The target is a carrier domain-containing protein with this sequence: MTRAGTPGRQRKERLAMEQQAVPSSAPVSLVQEISALWGECLGGREVGAEDDFFALGGNSLTGIKIIERVSQDYGVQLSVRDFYLAGTPTRVAELIEQGRAGT

The starting design is an 88-residue minibinder: MGKKSKKEILKEIKKLLKKIIDYLQEKLLKETDDPEQKKRKKKLFERIYEEIQSMKEEDVEIAYREADFFVGGNPELKEVWKKIKKGL

Co-folded model of the target and the binder:
Amino acid sequence: MTRAGTPGRQRKERLAMEQQAVPSSAPVSLVQEISALWGECLGGREVGAEDDFFALGGNSLTGIKIIERVSQDYGVQLSVRDFYLAGTPTRVAELIEQGRAGT
Amino acid sequence: MGKKSKKEILKEIKKLLKKIIDYLQEKLLKETDDPEQKKRKKKLFERIYEEIQSMKEEDVEIAYREADFFVGGNPELKEVWKKIKKGL
Repeated sequence: MTRAGTPGRQRKERLAMEQQAVPSSAPVSLVQEISALWGECLGGREVGAEDDFFALGGNSLTGIKIIERVSQDYGVQLSVRDFYLAGTPTRVAELIEQGRAGT
Repeated sequence: MGKKSKKEILKEIKKLLKKIIDYLQEKLLKETDDPEQKKRKKKLFERIYEEIQSMKEEDVEIAYREADFFVGGNPELKEVWKKIKKGL
């Protein structure tokens, strides 16, 4: 017989914790994922963790796409206000963590 | 500027925001073929409308900032927003 469904836990934790049990209070893997998402929505640009959304040429359409992707990928419903006040992938990642924890 | 109350200012900004959100929703839904993704996008826009509708008079400054956000990067909407701001 087989262990049904248990591997999902290790798969996720291994990707996040690869040898470095590291910045758990600021999940670097999530920040990197959000940075990549921003770059994708901004036409394939490289986006740093602290780059400002509007300085990169972001607009409302791009911002709404990101909010929708965050809801889809992470189950967190960002408000428009929270998104534009956050301004950077790092701060958006923090909001995502807060939304996951506060549920 | 004119003697518009915060209530009237907020009403005009909400009207602009609704028009912009209708436009953005239409664009995003046209890009979406999957019925389940369409449902999620529609739910997202419903939340945005509710957020806008829930704004009160003390939120007028936030409403200005949200209007700037939604028209930023949309040159055709900047002139509409500028005219609305002048009327405030």

The site on the target is mostly helical. It offers hydrophobic side chains, including F54, L61, I64, V80 and Y84, alongside the polar N59, S60 and Q77 and the charged K65, E68 and R81. All structures and mutational effects described here come from computation, with none measured in an experiment.

The starting design, our first working design, has no reliable placement on the target. The first step makes E66R in binder helix 3, and the calculation is essentially indifferent. Reversing this charge leaves the binding mode just as uncertain, so there are no contacts to interpret. E66 stays.

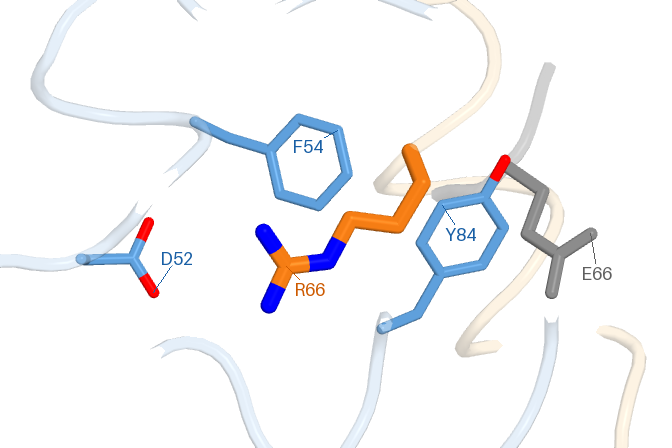
E66R near target D52, F54 and Y84, with the old binder laid onto the new pose, the old side chain in gray, the new one in orange and target residues in blue. Only one of the repeated predictions is pictured each time, with dashes for its possible hydrogen bonds; the description keeps to bonds found in a majority of the models.

L28M, in helix 1, scores far above the working design. The binder now takes up a well-defined position, with M28 lying against target L61, I64, K65 and E68. Methionine is longer and more flexible than leucine, which may let it fit across the two hydrophobic residues and the carbon stems of the two charged ones. M28 is carried forward.

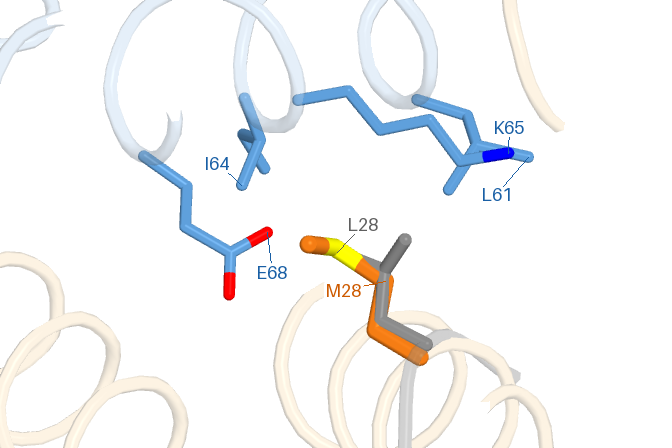
L28M with target L61, I64, K65 and E68.

With I48P, in helix 2, the modelled interface deteriorates sharply. Binder I48 sits against target I64 and V80, whereas the proline variant cannot be placed with confidence. Proline lacks the backbone NH needed for helical hydrogen bonding, so it probably distorts the helix as well as removing hydrophobic contact. I48 is retained.

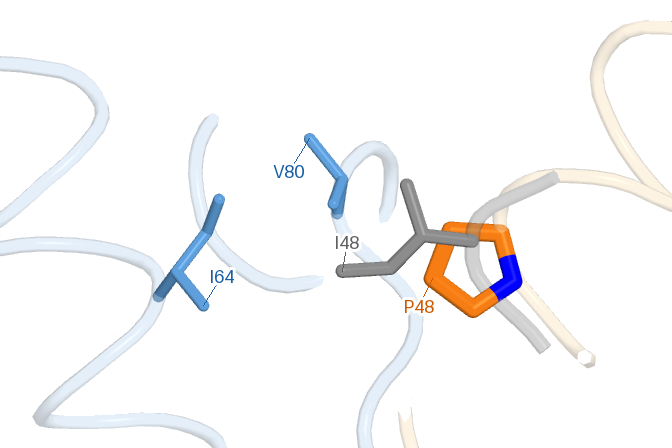
I48P, laid onto the earlier pose, with target I64 and V80.

The next step, F69Y in helix 3, is disfavored by the calculation. The phenylalanine contacts target F54, N59, S60 and V80. The tyrosine packs against F54 and Y84 and hydrogen-bonds to S60 through its backbone. Elsewhere, binder K41 loses its salt bridge to target E68, and binder E51 loses both its packing on V80 and its hydrogen bond to the R81 backbone. Accommodating one hydroxyl seems to shift the wider interface, and F69 stays.

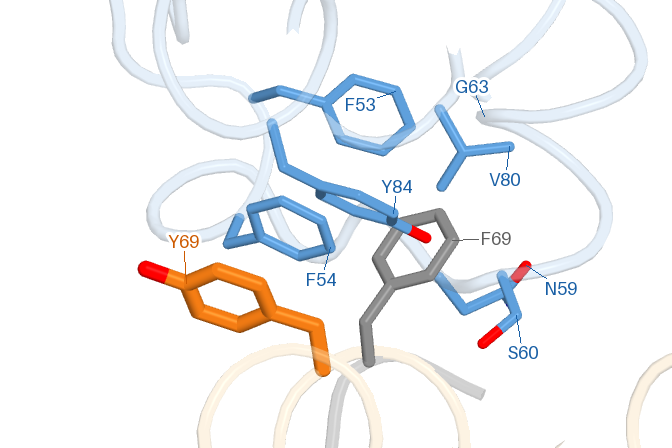
F69Y among target F53, F54, N59, S60, G63, V80 and Y84.

E31S, in helix 1, is predicted to be severely damaging. Binder E31 forms a salt bridge with target K65, and with serine there the whole binding mode becomes uncertain. A short, neutral side chain cannot replace that charge pair, which likely helps to orient the helix. The working design keeps E31.

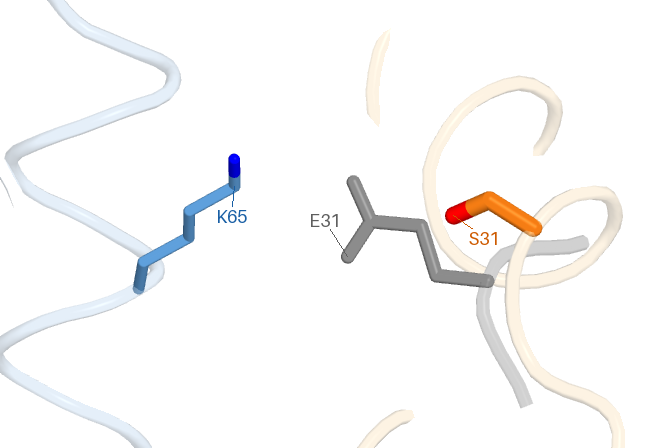
E31S with target K65.

Back in helix 2, I48A scores far below the working design. Alanine, like proline, leaves the binder without a dependable pose. Alanine suits helices well, however, so backbone distortion is unlikely to explain both results. The simpler inference is that target I64 and V80 need the hydrophobic bulk of isoleucine, which remains in place.

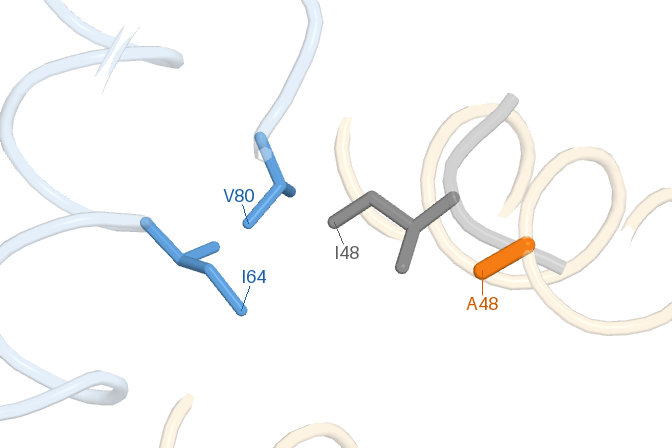
I48A with target I64 and V80.

F70Y, in helix 3, is expected to reduce affinity. Binder F70 touches target S60, I64 and V80, and its backbone hydrogen-bonds to S60. Tyrosine keeps only the packing against S60 and V80. Binder E66 gains a salt bridge to target R81, but binder K41 loses its bridge to E68 and binder F69 leaves N59. The polar hydroxyl may fit poorly on this largely hydrophobic surface. The mutation is dropped.

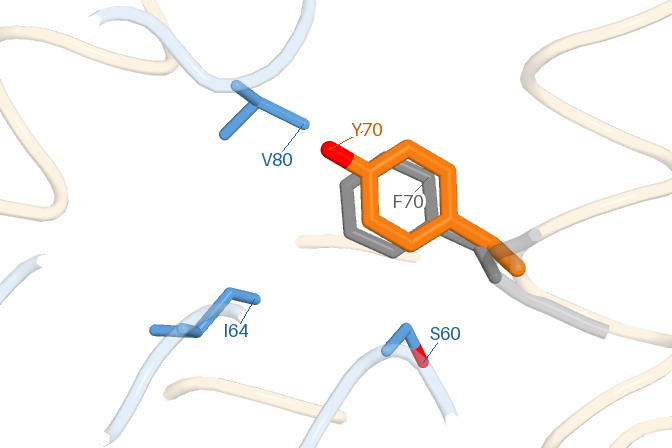
F70Y with target S60, I64 and V80.

G73S, also in helix 3, is strongly favored by the calculation. The glycine only grazes target N59 and S60, and the serine makes no persistent contact. Meanwhile, binder K27 gains contact with target L61, and binder F69 loses contact with N59. These changes do not explain so large a gain, though serine may help by restricting a flexible backbone. S73 joins M28 in the working design.

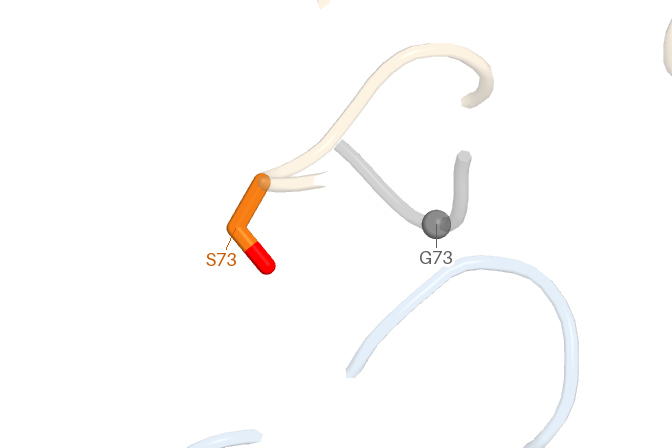
G73S, with the old binder laid onto the new pose and no target residue near enough to draw.

At the neighboring position, G72S improves the modelled interface. Where glycine has no lasting contact, S72 rests against target N59 and hydrogen-bonds to the S60 backbone. Binder S73 now also touches N59 and hydrogen-bonds to S60, although binder E51 stops packing against V80. Small hydroxyl-bearing residues appear well matched to this polar spot, where a target loop enters a helix. S72 is adopted.

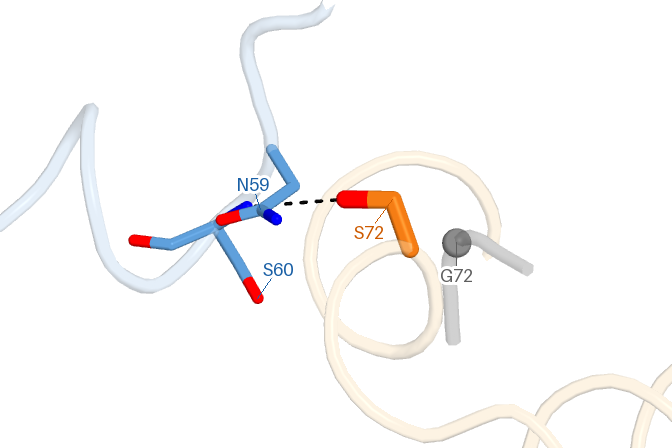
G72S with target N59 and S60.

I62V, in helix 3, is predicted to be tolerated, with no clear benefit. Both side chains lie against target R81, suggesting that the extra carbon of isoleucine adds little here. The working design keeps I62.

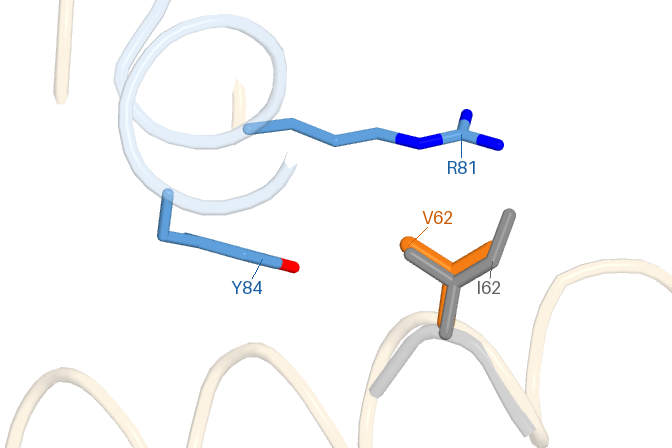
I62V with target R81 and Y84.

The loop mutation M55Y scores below the working design. Neither residue holds a contact with the target, but binder E51 loses its hydrogen bond to the backbone of target V80. The effect is presumably indirect, perhaps because the bulky ring shifts the adjoining helix. M55 stays.

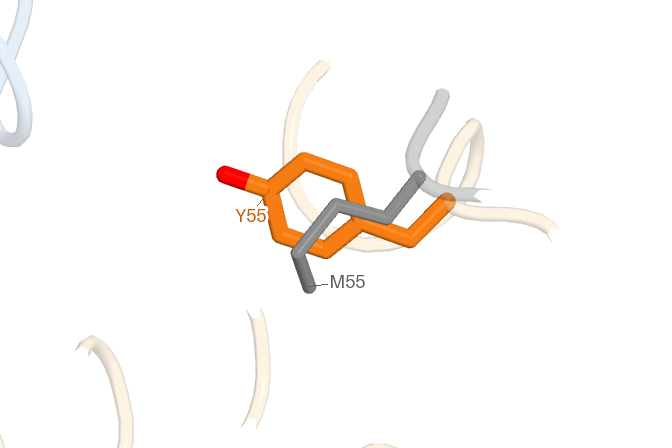
M55Y, with no target residue close enough to show.

G87E, in helix 4, leaves the modelled interface about as it is. Neither glycine nor glutamate engages the target, so the new charge has no evident partner there. The mutation is not carried forward.

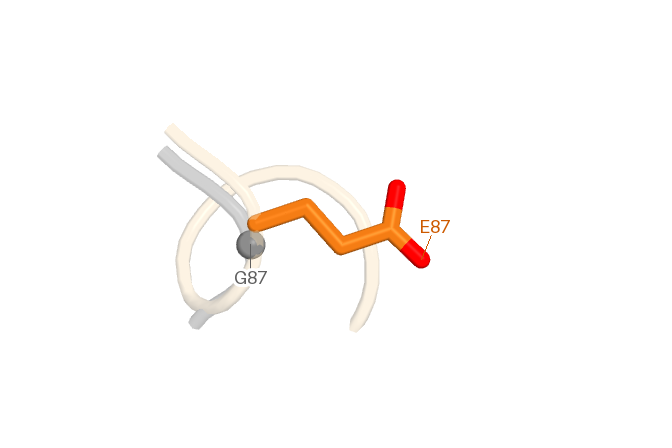
G87E, with no target residue in drawing range.

K41R, in helix 2, scores level with the working design. Lysine and arginine both pack against target E68 and form a salt bridge with it. Either long, positively charged side chain seems to serve, and K41 is kept.

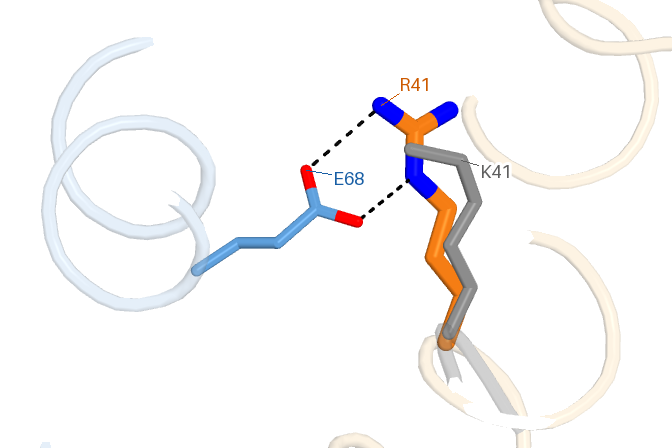
K41R with target E68.

In the same helix, Q37K is predicted to be neutral. Neither residue makes a sustained contact with the target, so the added positive charge apparently has nothing to gain across the interface. Q37 remains.

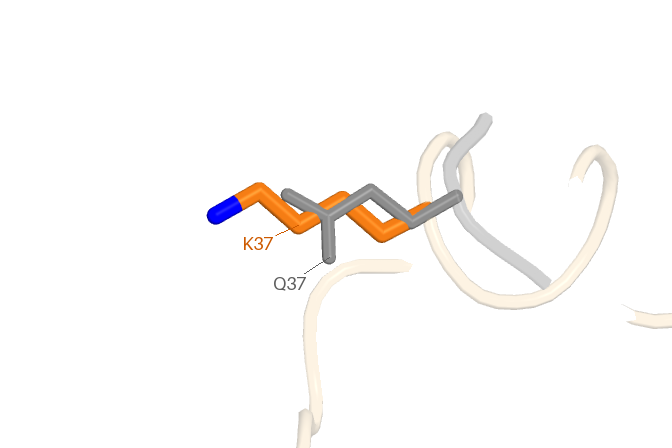
Q37K, with no target residue near enough to appear.

L24F, in helix 1, is disfavored by the calculation. Leucine contacts target S60 and L61, and phenylalanine reaches I64 as well. Binder E51 regains its packing on target V80, while binder K41 loses its packing on E68. The ring may crowd a surface already served by binder M28, I48 and F70, a reminder that extra contact need not mean a better fit. L24 is retained.

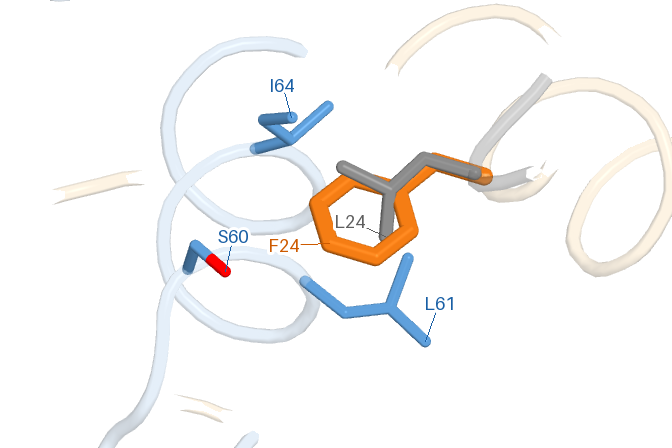
L24F with target S60, L61 and I64.

N74S, in the loop after helix 3, is expected to leave affinity about unchanged. Neither residue has a stable target contact. Binder E51 gains packing against target V80 as binder S73 loses it against N59, and the two changes may offset each other. N74 stays.

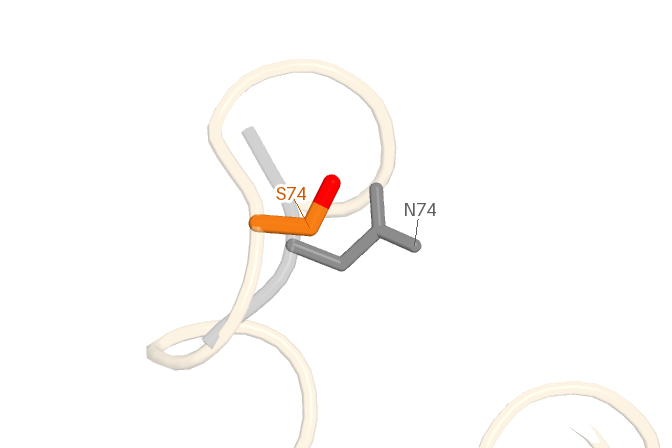
N74S, with no target residue close enough to draw.

The best design overall combines L28M, G73S and G72S. It scores far above the start and has a confidently predicted interface. Its sequence is: MGKKSKKEILKEIKKLLKKIIDYLQEKMLKETDDPEQKKRKKKLFERIYEEIQSMKEEDVEIAYREADFFVSSNPELKEVWKKIKKGL

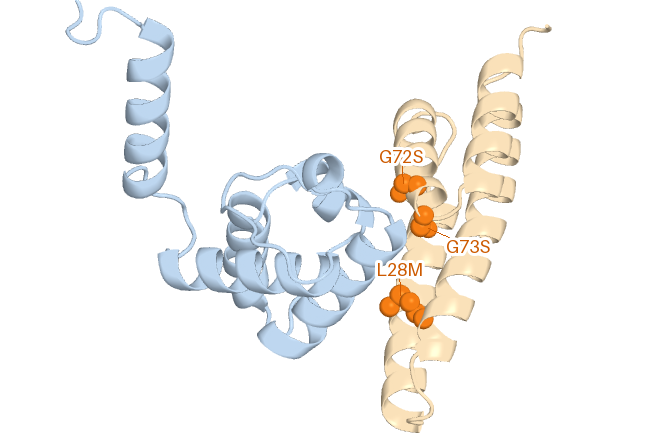
The final complex, with the target in pale blue, the binder in pale orange and the side chains changed by L28M, G72S and G73S as orange spheres.

For this target, the predictions favor a hydrophobic center covering target L61, I64 and V80 and extending to F54 and Y84. The binder supplies it with leucine at 24, flexible methionine at 28, bulky isoleucine at 48 and phenylalanines at 69 and 70. Around that center, they favor complementary charges: an acidic residue at binder 31 for target K65, and lysine or arginine at binder 41 for target E68. At binder 72 and 73, beside target N59 and S60, serine is preferred to glycine. The final model also has hydrogen bonds from binder R47, E51 and E66 to target Q77, the V80 backbone and Y84, respectively, though no step isolates their value.

The predictions argue against proline or alanine at binder 48, serine in place of the acid at 31, hydroxyls on the rings at 69 and 70, and the larger aromatic residues tried at 24 and 55. They show little to gain from the substitutions tried at 37, 62, 74 and 87.